Designing a binder for a Runella DUF5615 domain-containing protein

Our target is a DUF5615 domain-containing protein from the bacterium Runella, and the chain shown may be only one domain of it. The name marks a domain of unknown function.

Target sequence: MKFLLDENLPSYYSEVFCIDKNHEGFHVSDYGLTNTPDDVIRVFAQANGFTIVTFDLDFSRLAALNNEAKPSVLTFRTSKMSKTFLKSFVENHLSELLPYLETGATVTVDDRKIRIKQLPF

The binder is a minibinder, a small protein of 63 residues built from strands and a helix.

Starting binder sequence: MITFRRRLATAIVLVNPVRDSDGRLVATTRVEGPPEPELLGELWREIDDFQDESAEIVRRLLQ

Structure prediction before any mutation:
């Protein structure tokens, strides 16, 4: 699965998704998409088969309003974010989320829960 | 699988509570009907509350 990190995350965090041969991590800067409206990034992610990874709810809300299954969005709303945290999350939780992300979902991770909302709305 | 169904705002919402491998609750949702844009924030919060309520009911029934 291909993951696209938005500009609110450090670009080098994308390598966390490259640990497994089945996944690839990219950052919006890899495609010259920094300082780009979120809806343009959403359309790019949809056309290129990316799951968006972000630290705010804007992409998840756009996905809900667009009445389409893709792109899937993985949103972190945790009190802290680090490469170590993200690596641990990928190792411990990503495999359980893959079926939902493949069919189309918004996934929100906070300190207590992982919430899955199926797309389209 | 246990499915909870409720009408929230202008949408019908189905919840299927899921247990993850480390014991954290993973709740799934299906929304039926397009959301009104101005109501999305309220719908989002109500879905989260419904997910929490549904998961608690399943937890009590299965322990």
């Amino acid at each position: 699965m291909k993951f696209l990190l938005d500009e609110n995350l450090p670009s080098y965090y994308s390598e966390v998704f490259c640990i497994d041969k089945n996944h690839e991590g990219f950052h919006v800067s890899d495609y010259g998409l920094t300082n780009t409206p979120d809806d343009v990034i959403r359309v790019f992610a949809q056309a290129n088969g990316f799951t968006i990874v972000t630290f705010d709810l804007d992409f998840s809300r756009l996905a809900a309003l667009n009445n389409e299954a893709k792109p899937s969005v993985l949103t972190f709303r945790t009190s802290k974010m680090s490469k170590t945290f993200l690596k641990s999350f990928v190792e411990n939780h990503l495999s359980e989320l893959l079926p939902y992300l493949e069919t189309g979902a918004t996934v929100t991770v906070d300190d207590r829960k992982i919430r899955i909302k199926q797309l389209p709305f | 699988m246990i499915t909870f169904r409720r009408r929230l705002a202008t949408a019908i919402v189905l919840v299927n509570p899921v247990r993850d491998s480390d014991g954290r609750l993973v709740a799934t949702t299906r929304v039926e009907g397009p959301p009104e844009p101005e109501l999305l924030g309220e719908l989002w919060r109500e879905i989260d509350d419904f997910q929490d309520e549904s998961a608690e009911i399943v937890r009590r029934l299965l322990q």

Let's look at the site. Its core is a target strand running from Lys113 to Gln118, where greasy Ile114 and Ile116 alternate with positive Lys113, Arg115 and Lys117. Around it sit helix residues such as Leu65, His93, Glu96 and Tyr100, and the chain ends at Phe121. The binder's third strand pairs with the target strand, and its helix brings Leu40, Trp44, Asp48 and Asp52 to the same surface.

Structures and binding changes alike come from a structure prediction model, not from the lab. Each design is compared with the baseline, the best design so far, and its mutations are kept only if it is predicted to do better.

1. With Ser21→Leu and Thr29→Trp, the overall complex is predicted to be far more loosely bound, so the baseline stays. In the baseline, binder Ser21, on strand 2, hydrogen-bonds to target Glu96 through both backbone and side chain. Thr29, on strand 3, pairs its backbone with Ile116 and Gln118 and rests against Lys117. The model finds no reliable placement for the double mutant. Leucine cannot replace the serine side chain's hydrogen bond, which probably hurts, but the two changes can't be separated.

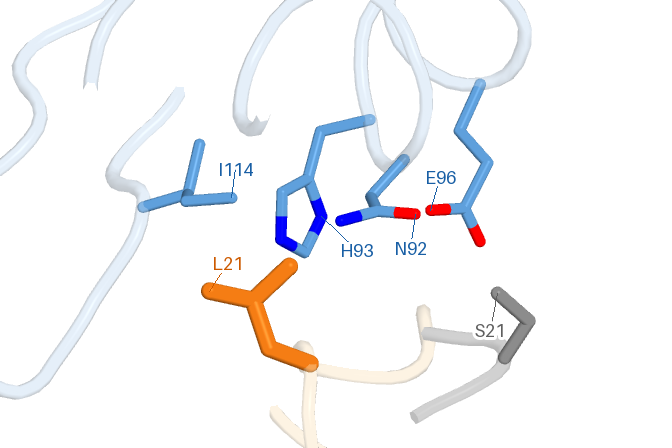
Ser21→Leu, with the old side chain in gray, the new one in orange and target residues Asn92, His93, Glu96 and Ile114 in blue; the variant is laid onto the earlier pose. Only one of the repeated predictions is pictured each time, with dashes for its possible hydrogen bonds; only those that persist from model to model count as bonds in the text.

2. According to the prediction, the Val26→Gln, Gln51→Met variant binds the target worse than the baseline, and neither mutation is kept. Val26, on strand 3, covers Ile114 and Ile116; glutamine keeps only Ile114. On the helix, Gln51 hydrogen-bonds to Arg115 and to the backbone of Ile116, whereas methionine merely leans on Arg115 and Lys117. Polarity now sits where grease was, and grease where polarity was, a likely reason for the loss.

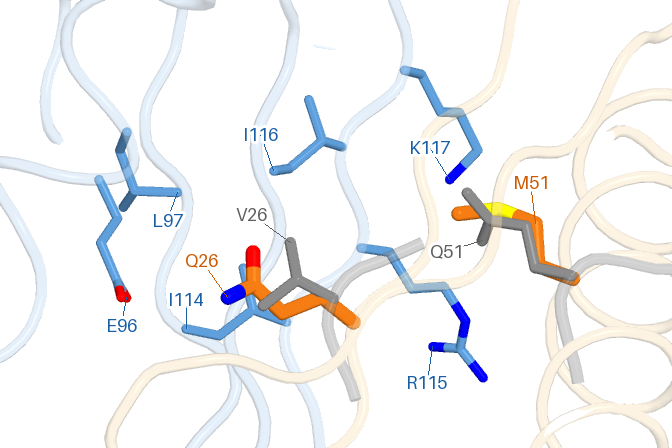
Val26→Gln and Gln51→Met near target Ile114, Arg115, Ile116 and Lys117.

3. If Ile12→Pro and Pro34→Thr are introduced, the predicted verdict for binding is a severe impairment, and the baseline stands. Ile12, on strand 2, and Pro34, in a loop, have no steady contact with the target, yet the modelled complex loses its definite arrangement. Proline fits poorly within strands, so the binder's own fold may suffer, though the pair leaves that unproven.

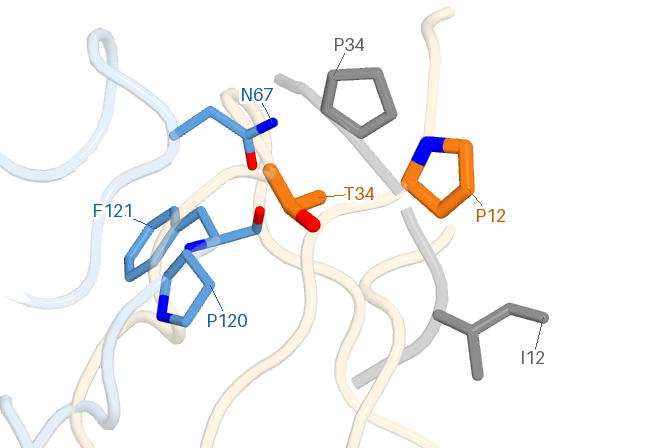
Ile12→Pro and Pro34→Thr, laid onto the earlier pose, with target Asn67, Pro120 and Phe121.

4. Relative to the baseline, Ala11→Gly and Arg24→Tyr are predicted to strengthen the association with the target, and both carry forward. Residue 11 touches nothing on the target before or after. Arg24, on strand 3, bonds to the backbone of Asp110 and Lys113 and lies against Lys113 and Ile114. Tyr24 gives up those hydrogen bonds but packs against Phe89, His93, Arg112, Lys113 and Ile114. A plausible reason is that an aromatic ring suits this mixed surface better than another positive charge beside Arg112 and Lys113.

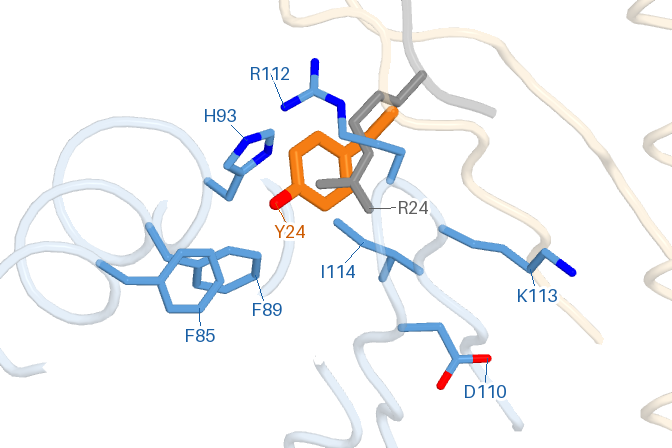
Arg24→Tyr among target Phe89, His93, Arg112, Lys113 and Ile114.

5. The Ala27→Val, Ile47→Lys variant's affinity for the target is estimated to be far lower than that of the baseline, so both mutations are dropped. Ala27, on strand 3, pairs its backbone with Ile114 and Ile116. Ile47, on the helix, packs on Lys117 and Phe121. The variant has no dependable pose. Lysine at 47 would bring positive charge towards Lys117, a possible cause, but valine's share is unknown.

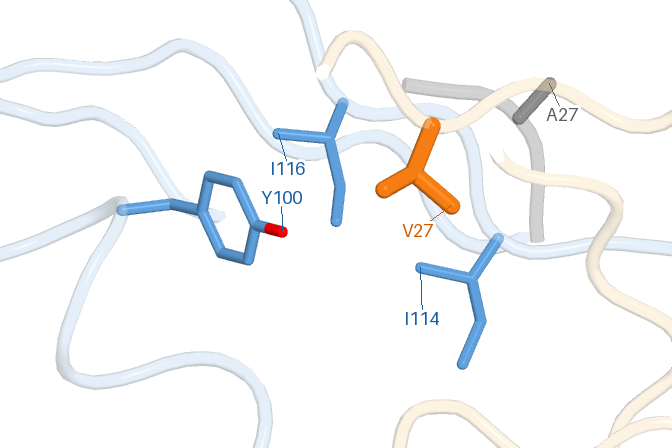
Ala27→Val beside target Tyr100, Ile114 and Ile116.

6. With Leu40→Pro, the overall complex is predicted to be much more loosely bound, and leucine stays. Leu40 sits on the helix and packs against target Leu65 and Asn67. With proline there, the model no longer settles on an interface. Proline tends to disrupt helices, so damage to the binder's shape is a likely factor alongside the lost greasy side chain.

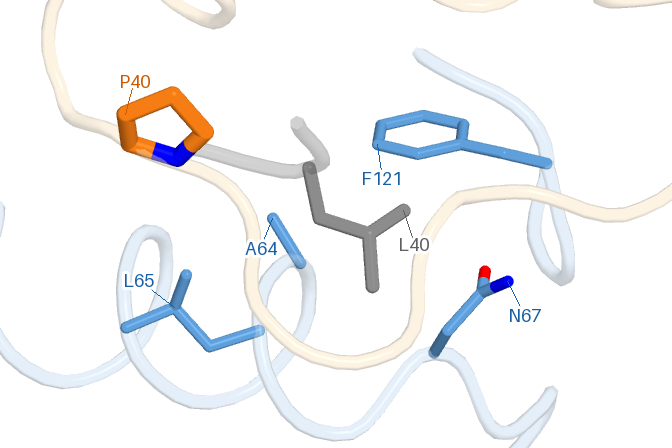
Leu40→Pro, laid onto the earlier pose, near target Ala64, Leu65, Asn67 and Phe121.

7. According to the prediction, the Pro35→Met variant binds the target worse than the baseline, so proline remains. This loop residue packs on Phe121, and methionine reaches Leu65 as well. Elsewhere, though, Tyr24 loses Phe89, Arg30 loses Gln118 and Leu40 loses Asn67. The local contact looks no poorer, so the contacts don't fully explain the drop.

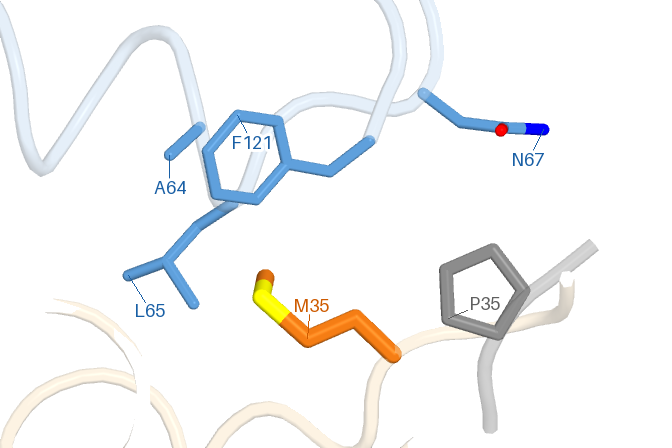
Pro35→Met near target Leu65 and Phe121.

8. If Thr28→Asn is introduced, the predicted verdict for binding is improvement, and asparagine joins the baseline. Thr28, on strand 3, packs on target Tyr100 and Ile116. Asn28 keeps both contacts and adds a hydrogen bond to Gln118. That extra polar partner is a reasonable explanation, although Gln51 also gains a hydrogen bond to Arg115, while Tyr24 loses Phe89.

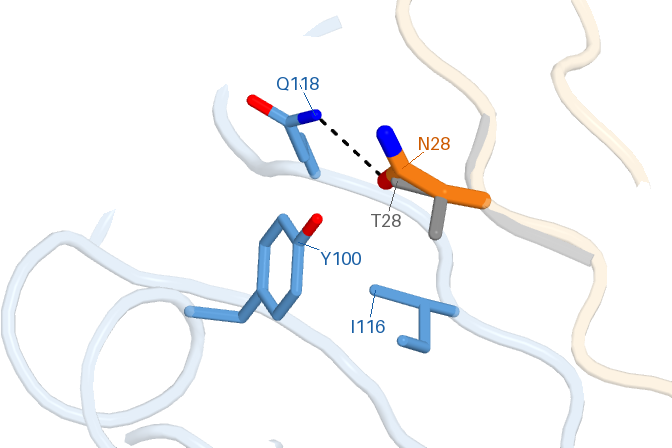
Thr28→Asn with target Tyr100, Ile116 and Gln118.

9. Relative to the baseline, Asp22→Lys and Gly41→Ala are predicted to strengthen the association with the target, and both are kept. Asp22, in a loop, hydrogen-bonds to His93 and packs on it. Lys22 loses that bond but packs on both Asn92 and His93, perhaps because its chain is longer. On the helix, residue 41 only grazes Leu65 either way. Ser21 regains its hydrogen bonds to Glu96, and Ala55 now meets Lys113. The credit can't be divided between the mutations.

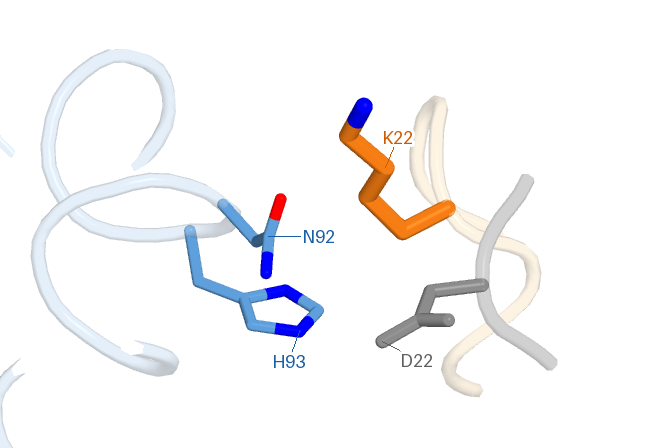
Asp22→Lys beside target Asn92 and His93.

10. The Lys22→Ile, Ala55→Asp variant's affinity for the target is estimated to be far lower than that of the baseline, which therefore stays. Lys22 packs on Asn92 and His93, and Ala55, on the helix, packs on Lys113. Aspartate might seem welcome near a lysine, but the model finds no trustworthy pose. The contacts don't say why, or which mutation matters more.

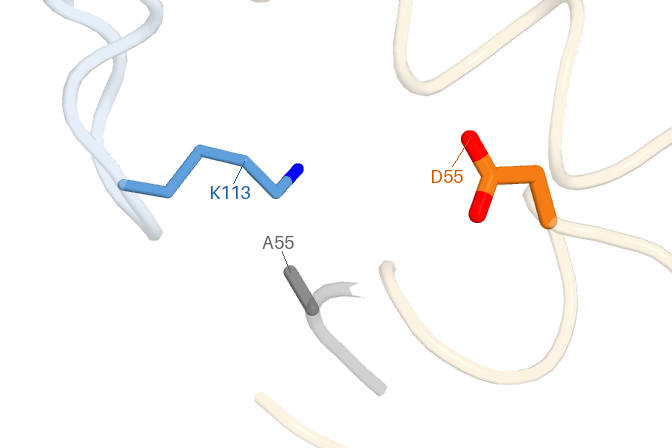
Ala55→Asp, laid onto the earlier pose, near target Lys113.

11. With Ile2→Leu, the overall complex is predicted to be far more loosely bound, and isoleucine is retained. Residue 2 lies on strand 1, with no steady target contact before or after. Yet Ser21 loses its hydrogen bonds to Glu96, and Thr29 loses its side chain's bond to the backbone of Ile116. Leu25 gains backbone pairing with Arg112. These shifts don't explain why so mild a swap costs so much.

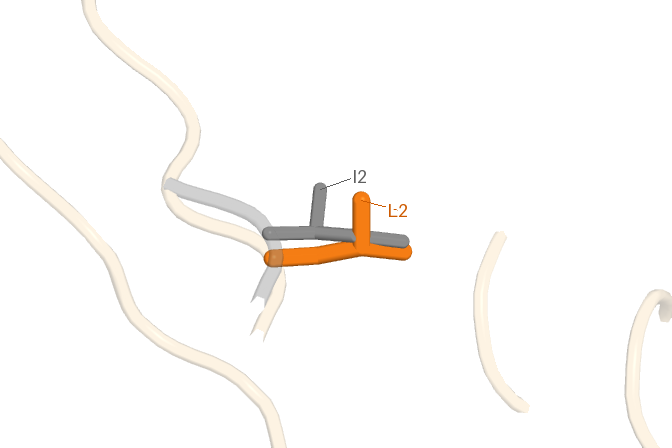
Ile2→Leu, with no target residue close enough to be drawn.

12. According to the prediction, the Ala9→Arg variant binds the target worse than the baseline, so alanine stays. Residue 9, in a loop, has no steady contact with the target in either form. Again Ser21 loses Glu96 and the Thr29 side chain loses its bond to Ile116, while Asn28 gains packing on Ile116. How a distant arginine brings this about isn't clear from the contacts.

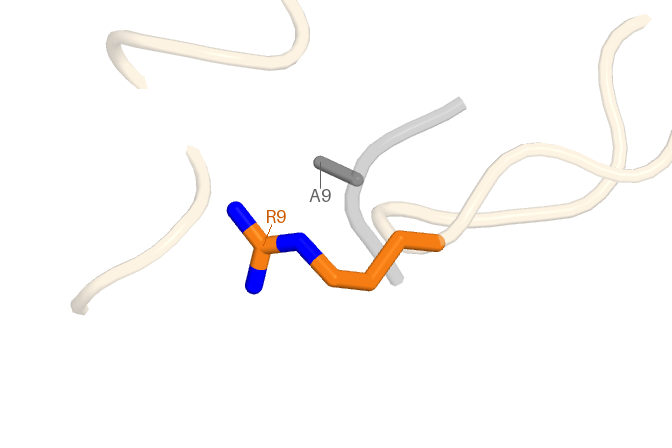
Ala9→Arg, with no target residue near enough to be drawn.

13. If Ala27→Ser and Asp52→Gln are introduced, the predicted verdict for binding is a severe impairment, and both are rejected. Ser27 keeps the backbone pairing with Ile114 and Ile116. On the helix, Asp52 forms salt bridges with Lys113 and Arg115, which neutral glutamine cannot do; it only brushes them. The binder also shifts its position. Lost charge pairing is the likelier culprit, but serine isn't cleared.

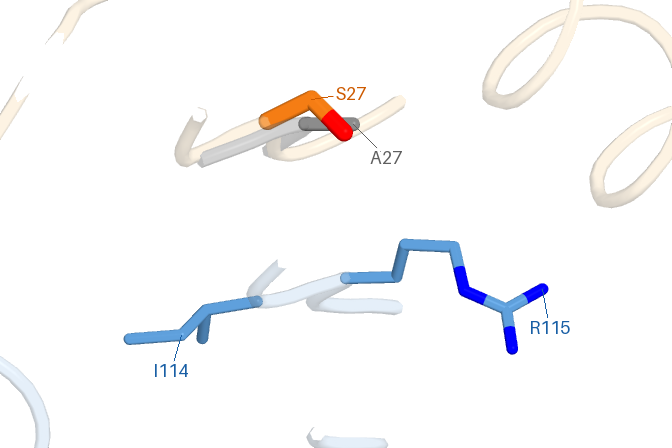
Ala27→Ser near target Ile114 and Arg115.

14. Relative to the baseline, Asp48→Ser and Glu56→Asp are predicted to weaken the association with the target greatly, so neither carries forward. Asp48, on the helix, makes salt bridges with Arg115 and Lys117, and its backbone hydrogen-bonds to Arg115. Glu56 sits further along and only skims Arg112. The modelled interface falls apart. Serine has no charge to offer the two positive residues, a probable reason, though the mutations came together.

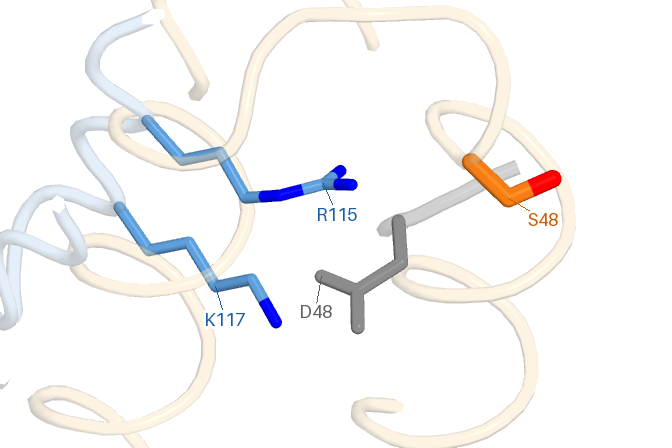
Asp48→Ser, laid onto the earlier pose, with target Arg115 and Lys117.

15. The Arg30→Met, Val31→Leu variant's affinity for the target is estimated to be far lower than that of the baseline, which is unchanged. Both residues are on strand 3: Arg30 packs on Gln118 and Val31 on Phe121. The model can't place the variant with any assurance. Leucine is still greasy, so polarity alone doesn't account for a problem at 31, and the contacts don't identify the cause.

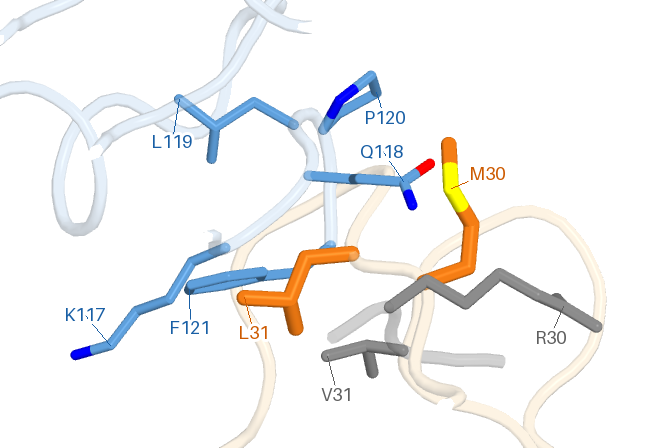
Arg30→Met and Val31→Leu, laid onto the earlier pose, near target Gln118 and Phe121.

16. With Thr10→Ser, the overall complex is predicted to be much more loosely bound, so threonine stays. This loop residue has no steady target contact in either form, but the binder's placement moves. The change removes just one methyl group, and nothing in the contacts explains so large an effect.

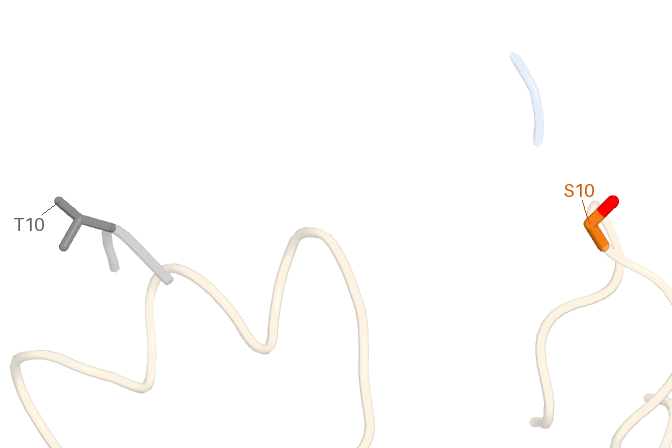
Thr10→Ser, the old binder laid onto the new pose, with no target residue close enough to be drawn.

17. According to the prediction, the Leu25→Thr, Val26→Thr variant binds the target far worse than the baseline, and both mutations are discarded. On strand 3, Thr25 still pairs its backbone with Ile114 and adds Arg112, and Thr26 still covers Ile114 and Ile116. Elsewhere, Ser21 loses Glu96 and Asn28 loses its hydrogen bond to Tyr100. Threonine is more polar than leucine or valine, which may matter here, but the local contacts show little damage.

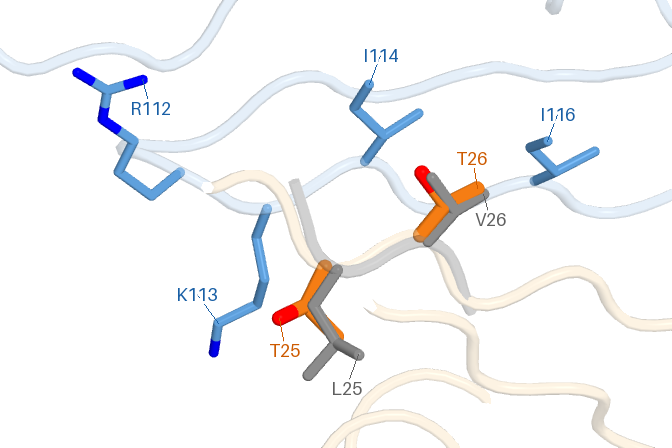
Leu25→Thr and Val26→Thr near target Arg112, Lys113, Ile114 and Ile116.

18. If Asp20→Glu is introduced, the predicted verdict for binding is improvement, and glutamate enters the baseline. Asp20, on strand 2, hydrogen-bonds to His93 but also sits near Glu96, a like charge. Glu20 has no steady target contact. Meanwhile Arg19 forms a salt bridge with Glu96, and Tyr24 packs on Phe89 and Val109. Easing the repulsion at Glu96 may help, despite the loss of Ser21's backbone bond there.

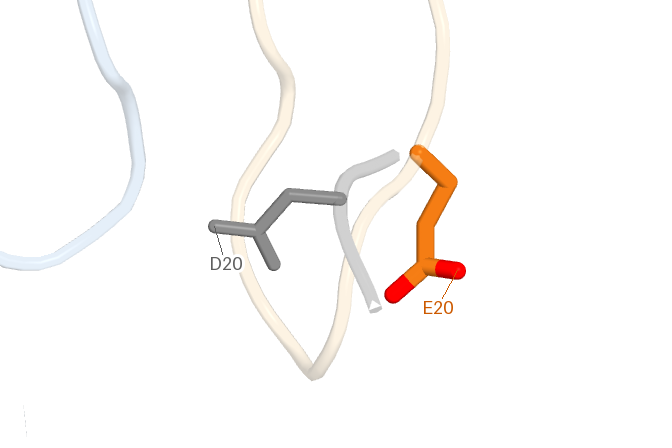
Asp20→Glu, the old binder laid onto the new pose, with no target residue close enough to be drawn.

This last design is the overall best, predicted to bind far better than the start. It carries Ala11→Gly, Asp20→Glu, Asp22→Lys, Arg24→Tyr, Thr28→Asn and Gly41→Ala.

Best binder sequence: MITFRRRLATGIVLVNPVRESKGYLVANTRVEGPPEPELLAELWREIDDFQDESAEIVRRLLQ

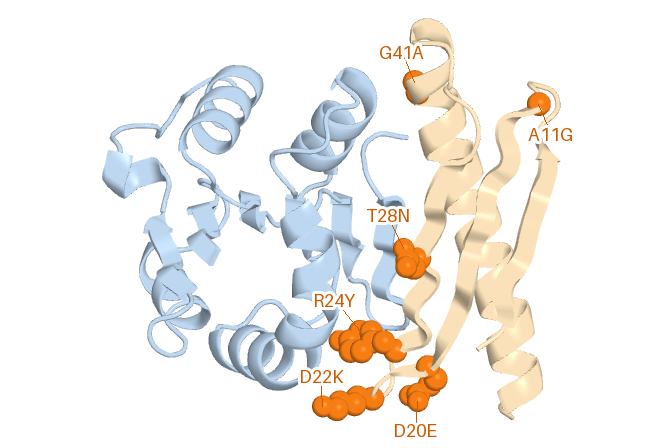
The whole complex, target in pale blue and binder in pale orange, with side chains that differ from the start as orange spheres.

So what does this target want from a binder? The predictions favor a strand paired with the target's Ile114 to Gln118, holding an aromatic at 24, a greasy residue at 26 and asparagine at 28. Only the asparagine was tested alone; tyrosine arrived with a second mutation, and both polar swaps at 26 had company.

On the helix, they favor acids at 48 and 52 facing Lys113, Arg115 and Lys117, and greasy residues at 40 and 47 towards Leu65 and Phe121. Leu40→Pro was tested alone, but it speaks against proline more than for leucine in particular. The other three rest on paired mutations. In the loop before the helix, Pro35 is favored over methionine.

Near Glu96, the predictions favor polar Ser21 and positive Arg19, with glutamate rather than aspartate at 20. Lysine at 22 looks useful beside Asn92 and His93, though it never stood alone.

What to avoid, on this evidence, is positive charge facing Lys117, loss of the helix's acids, and proline within the helix. Be careful, too, with residues that never touch the target: single changes at 2, 9 and 10 are all predicted to weaken binding, for reasons the contacts don't reveal.